# Shaping a minibinder against Rhizopus thioredoxin

The target is thioredoxin from Rhizopus, a small redox protein.

Target sequence: MPGFTVPKDAADLNQILNNNKYVVIDFTATWCGPCRMITPILEQLSAKFENVVFVKVDVDELSDIAQEYAVRAMPTLYFMRDGEKVDDIVGANPGAITTKLQNLVA

Starting 64-residue minibinder: NKRRLLRKLKTVDDAFDYIEKEGYQEALGEFLLANAEEFDFNPAEFTDEDAYEILIKFLEKLLQ

This is the structural model for those sequences.
């Protein structure tokens, strides 16, 4: 996956969050039509926001992580700064994603 | 003939698979961002038919 980091487990995700000031977590699923639409958008944005780590969490493969983060719908984006959630989006408007990314790194 | 080729893409998965096979994912991302205010990807309101129509519009523009 160009532009995405895929954690091996919860411990790996915690290391990513500890080692990177800006992280966006994309909670996704293979059965999720809107998730297939959002992926090329996030890939494009990852090239524009090189100081943000884009993490992909498949809720079926990494269900413990999805449960810990209380994810109830797909896609869900969590915007993380210094290891803490500062914003989220359930669903996607590409403009809303860009705006929240700009706010994240501001 | 690009129109005849696109008529062979009958489902949203066919369109996504074609885009992936041809390497158009980056162009799709640019298209979606350029038209961001017109799209709302709310899972409760967004159908496969909606996605299919968007993907076909993208391919028609790309391949015109």
């Amino acid at each position: 996956m160009p532009g995405f980091t895929v954690p091996k487990d919860a411990a790996d995700l915690n290391q990513i969050l500890n080692n990177n000031k800006y992280v966006v977590i994309d909670f996704t699923a293979t059965w999720c039509g809107p998730c297939r639409m959002i992926t090329p958008i996030l890939e494009q944005l990852s090239a524009k926001f090189e100081n943000v780590v884009f993490v992909k969490v498949d809720v079926d493969e990494l269900s413990d992580i999805a449960q810990e983060y209380a994810v109830r719908a797909m896609p869900t984006l969590y915007f993380m700064r210094d290891g803490e959630k500062v914003d989220d989006i359930v669903g996607a408007n590409p403009g809303a994603i860009t705006t929240k990314l700009q706010n994240l790194v501001a | 003939n690009k129109r005849r080729l696109l008529r062979k893409l009958k489902t949203v998965d066919d369109a996504f698979d074609y885009i992936e096979k041809e390497g158009y994912q980056e162009a799709l991302g640019e298209f979606l961002l350029a038209n961001a205010e017109e799209f709302d990807f709310n899972p409760a309101e967004f159908t496969d038919e909606d996605a299919y129509e968007i993907l076909i519009k993208f391919l028609e523009k790309l391949l015109q």

The target's site is a helical stretch including G33, P34, R36, M37, P40, I41, Q44 and L45, beside a second patch around G91, A92 and P94. It offers mostly nonpolar surface, plus the positive charge of R36.

All structures here are computed, and all binding outcomes are predictions drawn from them rather than measurements. Each candidate makes swaps in the parent sequence, the best binder so far.

## Candidate 1: F41K

It would seem that F41K leaves predicted affinity where it was. The binder's loop residue F41 lies against target M37, A92 and P94 and forms a backbone hydrogen bond with A92. Lysine keeps no stable contact, and the contacts do not explain why that costs so little. F41 stays.

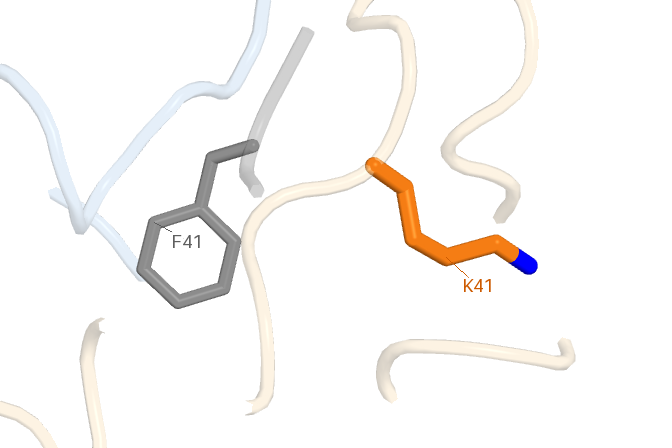
F41K, with the old binder overlaid on the new pose and no target residue near enough to draw; close-ups show old side chains gray, new ones orange and target residues blue. Each close-up shows one of several predicted models, with close polar atoms joined by dashes; the text goes by what most predictions agree on, which may be fewer bonds.

## Candidate 2: L33Y and L55I

With L33Y and L55I included, the binder is expected to fall far below the parent sequence. L33, in helix 3, nestles against target I41, Q44 and L45, while L55, in helix 4, meets M37. The variant has no reliable modelled pose. Tyrosine may be too bulky, but either swap could be responsible, and both are dropped.

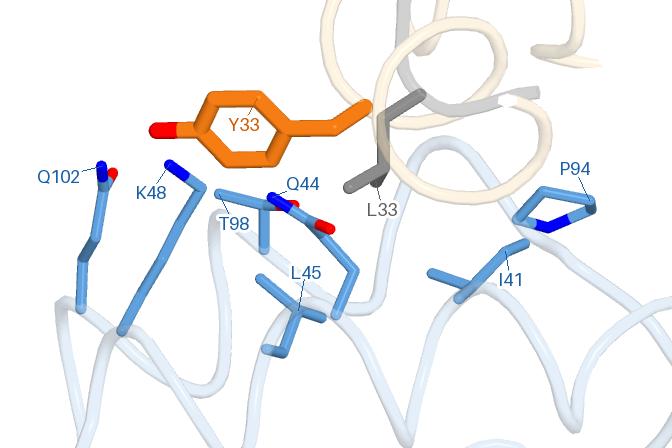
L33Y with target I41, Q44, L45 and neighbors.

## Candidate 3: P43G

The swap P43G matches the parent sequence in predicted binding. The loop proline rests on target G91, whereas glycine only grazes A92 and N93. The proline's contact appears dispensable, but removing it brings no gain, so P43 stays.

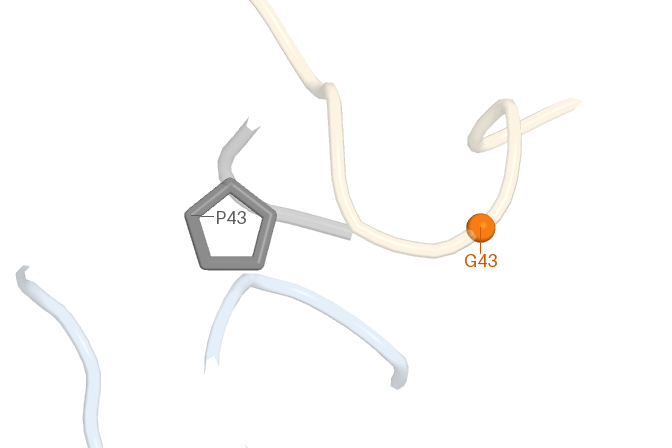
P43G, with the old binder overlaid on the new pose and no target residue near enough to draw.

## Candidate 4: D13E, E30S and L32I

Together, D13E, E30S and L32I are likely a setback for predicted binding. In helix 2, D13 forms a salt bridge with target R36, which the longer glutamate scarcely reaches. In helix 3, S30 replaces packing against target Q44 with a hydrogen bond, and I32 keeps M37 and I41 while adding P94. The lost bridge is a plausible cause, though not isolated. None is kept.

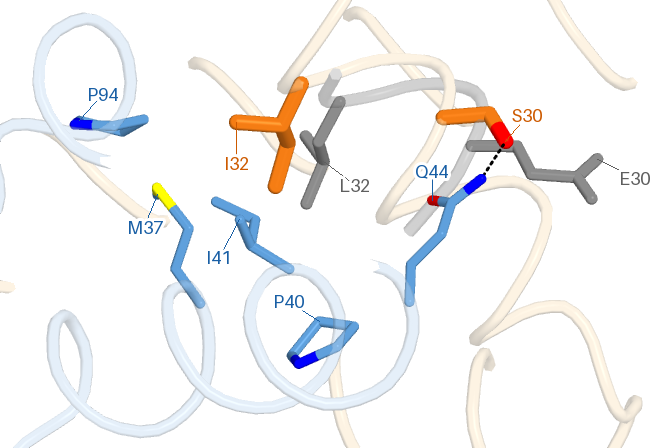
L32I and E30S with target M37, P40, I41, Q44 and P94.

## Candidate 5: E26D

Incorporating E26D is not expected to alter affinity. E26, in helix 3, only brushes target Q44, while D26 makes a backbone hydrogen bond to it. That bond evidently adds little here, and the parent sequence is unchanged.

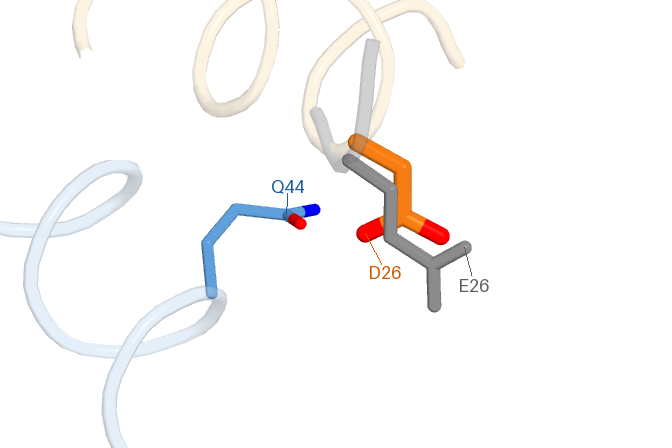
E26D with target Q44.

## Candidate 6: A36Q

A36Q appears to leave computed affinity about level. This helix 3 alanine skims target P94 and G95. Glutamine also reaches T98, but all its contacts are glancing, so the extra length seems to buy nothing. A36 stays.

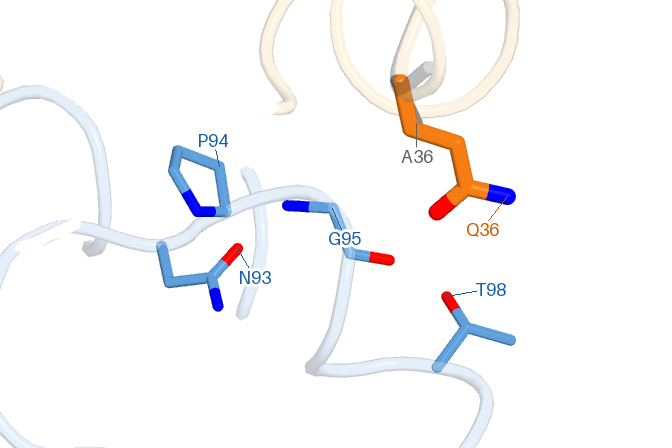
A36Q with target N93, P94, G95 and T98.

## Candidate 7: E26A and F46P

Carrying E26A and F46P, the binder is predicted to outbind the parent sequence. A26 makes a backbone hydrogen bond to target Q44, and the loop's P46 keeps phenylalanine's contact with target P34 while adding A92. Binder F16 and D48 now engage target G33, the latter through a hydrogen bond to its backbone. Binder A51 settles against P34, while L55 leaves M37.

A smaller, stiffer loop residue may let the binder seat differently. D26 made a similar bond to Q44 without benefit, but neither swap here is tested alone. Both are carried forward.

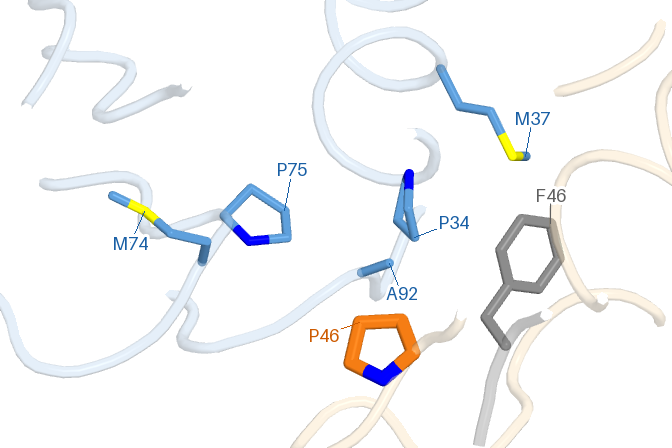
F46P with target P34, M37, A92 and neighbors.

## Candidate 8: F16W, E30D and L33F

The set F16W, E30D and L33F greatly underperforms the parent sequence in the predictions. F16, in helix 2, covers target G33, R36 and M37; E30 leans on Q44; and L33 meets I41, Q44 and L45. No dependable pose emerges. Larger rings may crowd the interface, and this is a second collapse involving an aromatic at binder position 33, but the cause is unresolved. All are discarded.

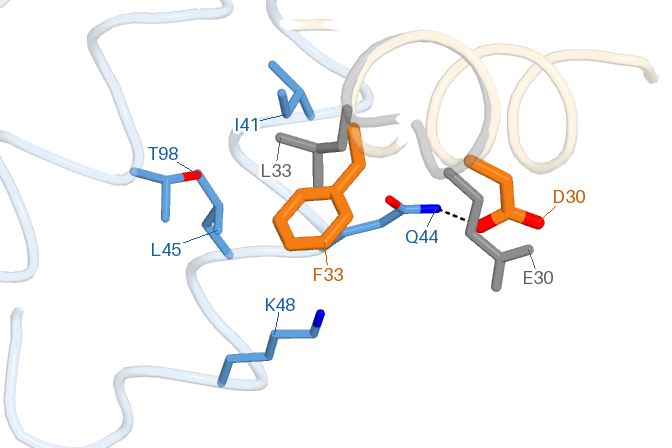
L33F and E30D with target I41, Q44, L45, K48 and T98.

## Candidate 9: A51I

A51I is likely an improvement in computed affinity. In helix 4, alanine contacts target P34 and M37, whereas isoleucine contacts G33 and P34. Binder P43 gains target N93, although F41 and P46 lose packing against A92 and D48 loses its bond to G33. The larger nonpolar side chain probably covers the glycine and proline surface better. This single swap joins the parent sequence.

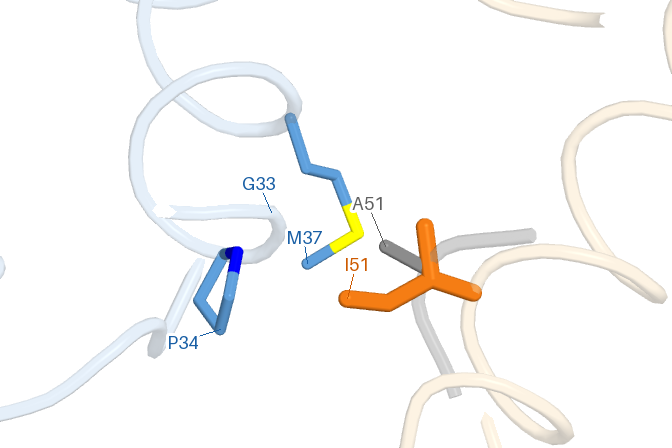
A51I with target G33, P34 and M37.

## Candidate 10: D17L

Introducing D17L is predicted to reduce affinity sharply. D17, in helix 2, forms a salt bridge with target R36. Leucine cannot pair with that charge and makes no lasting contact, and binder E20 loses its own bridge to R36 too. The acids seem to work as a cluster, and D17 is retained.

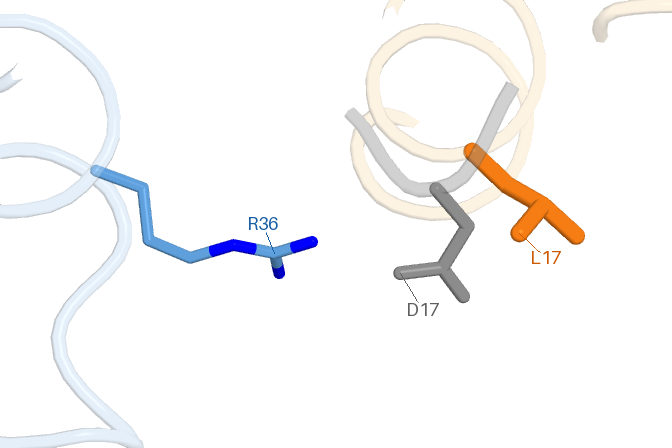
D17L with target R36.

## Candidate 11: D17L and A36N

It would seem that D17L with A36N leaves predicted affinity far lower. L17 again gives up the bridge to target R36. Binder A36 by now sits against target P94, whereas asparagine only skims P94 and G95. D17L alone suffices for a large drop, so this says little about A36N except that it offers no rescue. Neither is kept.

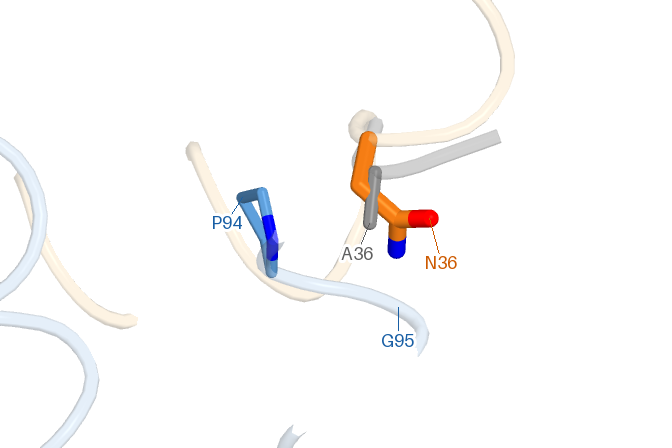
A36N with target P94 and G95.

## Candidate 12: E20K, L28K and L32E

As long as E20K, L28K and L32E are present, the binder is expected to trail the parent sequence badly. E20 pairs with target R36, while helix 3's L28 covers P40 and L32 covers M37 and I41. The variant finds no trustworthy pose. Placing lysine near arginine and charges against nonpolar surface could each contribute. All are dropped.

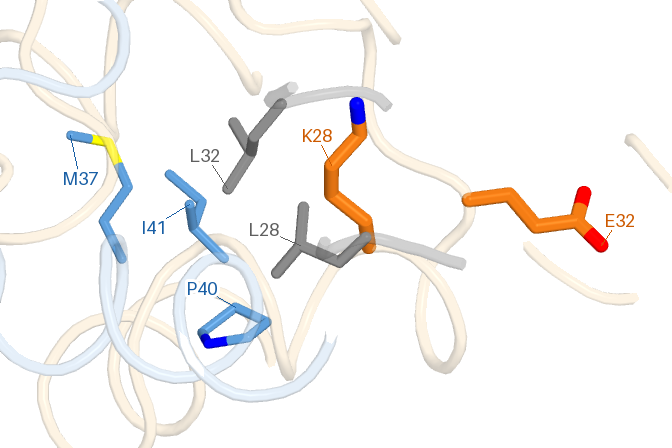
L32E and L28K, overlaid on the earlier design's pose, with target M37, P40 and I41.

## Candidate 13: D17K and Q25N

The pair D17K and Q25N ranks below the parent sequence in predicted binding. K17 hardly contacts target R36, and binder E20's bridge is lost as well. In helix 3, Q25 brushes target P40 and E43, and N25 only P40. Losing the acid probably matters most, though the contacts do not explain why the drop is milder than with leucine. Neither swap stays.

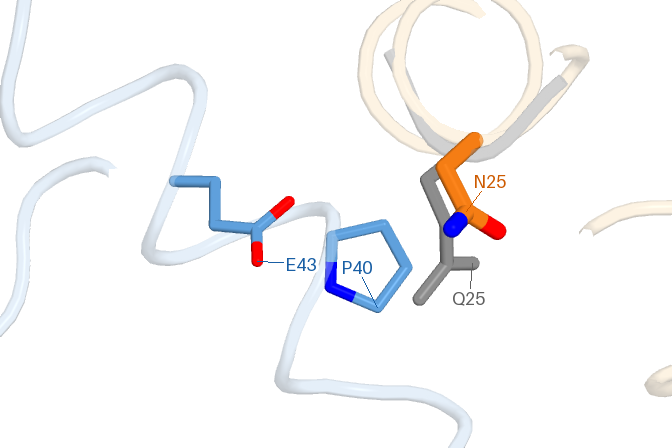
Q25N with target P40 and E43.

## Candidate 14: E30K, P43G and A44G

E30K, P43G and A44G together are likely a gain in modelled affinity. K30 lies against target Q44 as glutamate did. Binder P43 had a backbone hydrogen bond to target A92 and contact with N93, and A44 grazed G91; neither glycine holds a contact. Instead, binder E45 meets G91 and hydrogen-bonds to A92's backbone, while P46 gains M37.

A more flexible loop may allow this rearrangement. P43G alone was neutral in an earlier parent sequence, and no single swap can take the credit. All three are carried forward.

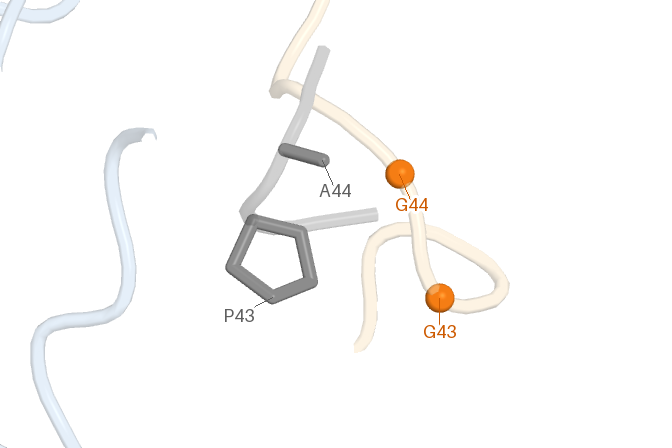
P43G and A44G, with the old binder overlaid on the new pose and no target residue near enough to draw.

## Candidate 15: Q25S, A36P and K61E

Incorporating Q25S, A36P and K61E is expected to reduce affinity. Q25 now rests on target P40, which serine only grazes, and P36 loses alanine's contact with P94. Position 61, in helix 4, has no stable target contact either way. Binder F39 gains target M37, but P46 loses it, and A26's bond to Q44 disappears. Proline may distort helix 3, though its effect is not isolated. None is kept.

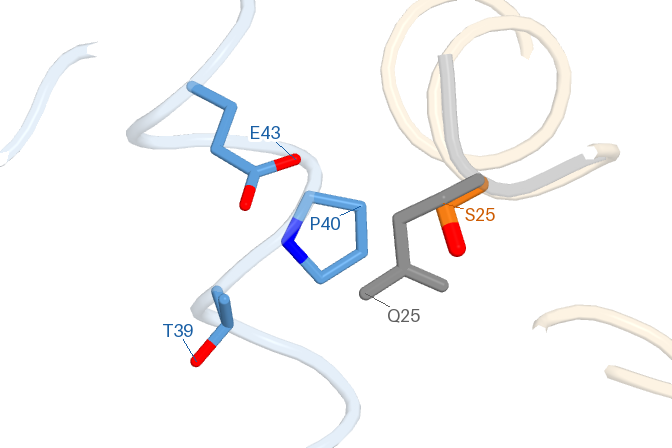
Q25S with target T39, P40 and E43.

## Candidate 16: D13G, E20I and L33T

D13G, E20I and L33T appear to leave computed affinity much lower. G13 and I20 surrender their salt bridges to target R36. The smaller, more polar T33 keeps target Q44 but loses I41 and L45, and binder A26 loses its bond to Q44. Both charge pairing and nonpolar packing probably suffer. All are discarded.

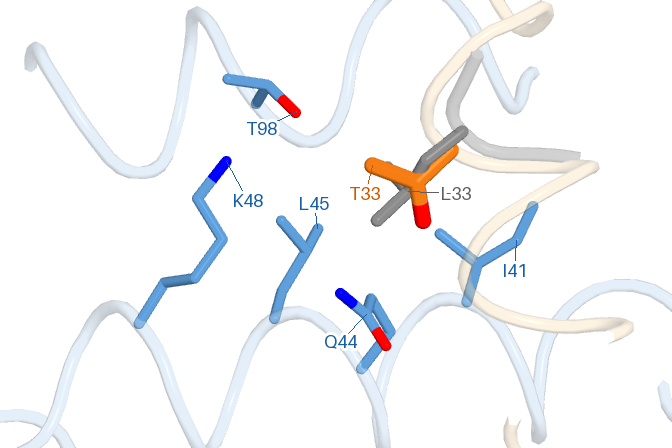
L33T with target I41, Q44, L45, K48 and T98.

## What this target wants from a binder

The best design is candidate 14, carrying E26A, E30K, P43G, A44G, F46P and A51I. It is predicted to bind far better than the start, with a confidently modelled interface.

Final sequence: NKRRLLRKLKTVDDAFDYIEKEGYQAALGKFLLANAEEFDFNGGEPTDEDIYEILIKFLEKLLQ

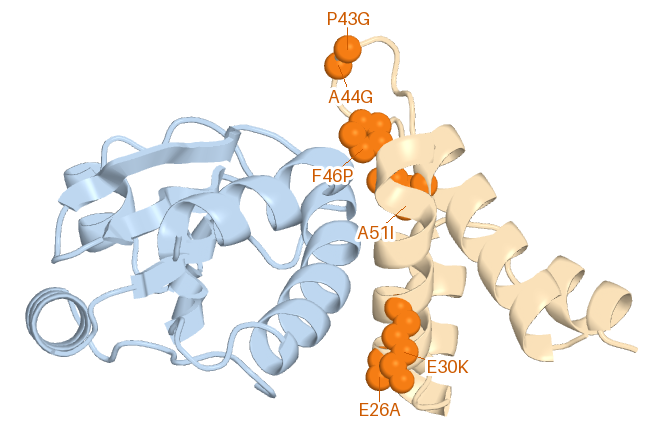
The final complex, with target pale blue, binder pale orange and side chains that differ from the start as orange spheres.

The predictions favor an acidic cluster around target R36, supplied by binder D13, D17 and E20, with F16 alongside on R36 and M37. D17 has the clearest support, because replacing it alone with leucine causes a large predicted loss.

They also favor leucines at binder positions 28, 32 and 33, covering target P40, M37, I41 and L45, although these were only changed in combinations. Isoleucine at binder position 51 suits target G33 and P34. The favored loop has glycines at 43 and 44, E45 bonding to the backbone of target A92, and P46 against P34, M37 and A92. Binder positions 26, 36, 41 and 43 each tolerate the single swap tried there.

The predictions argue against removing or reversing the charges facing R36. More tentatively, they disfavor charged side chains on the nonpolar patch, aromatic or small polar residues at binder position 33, and proline at binder position 36.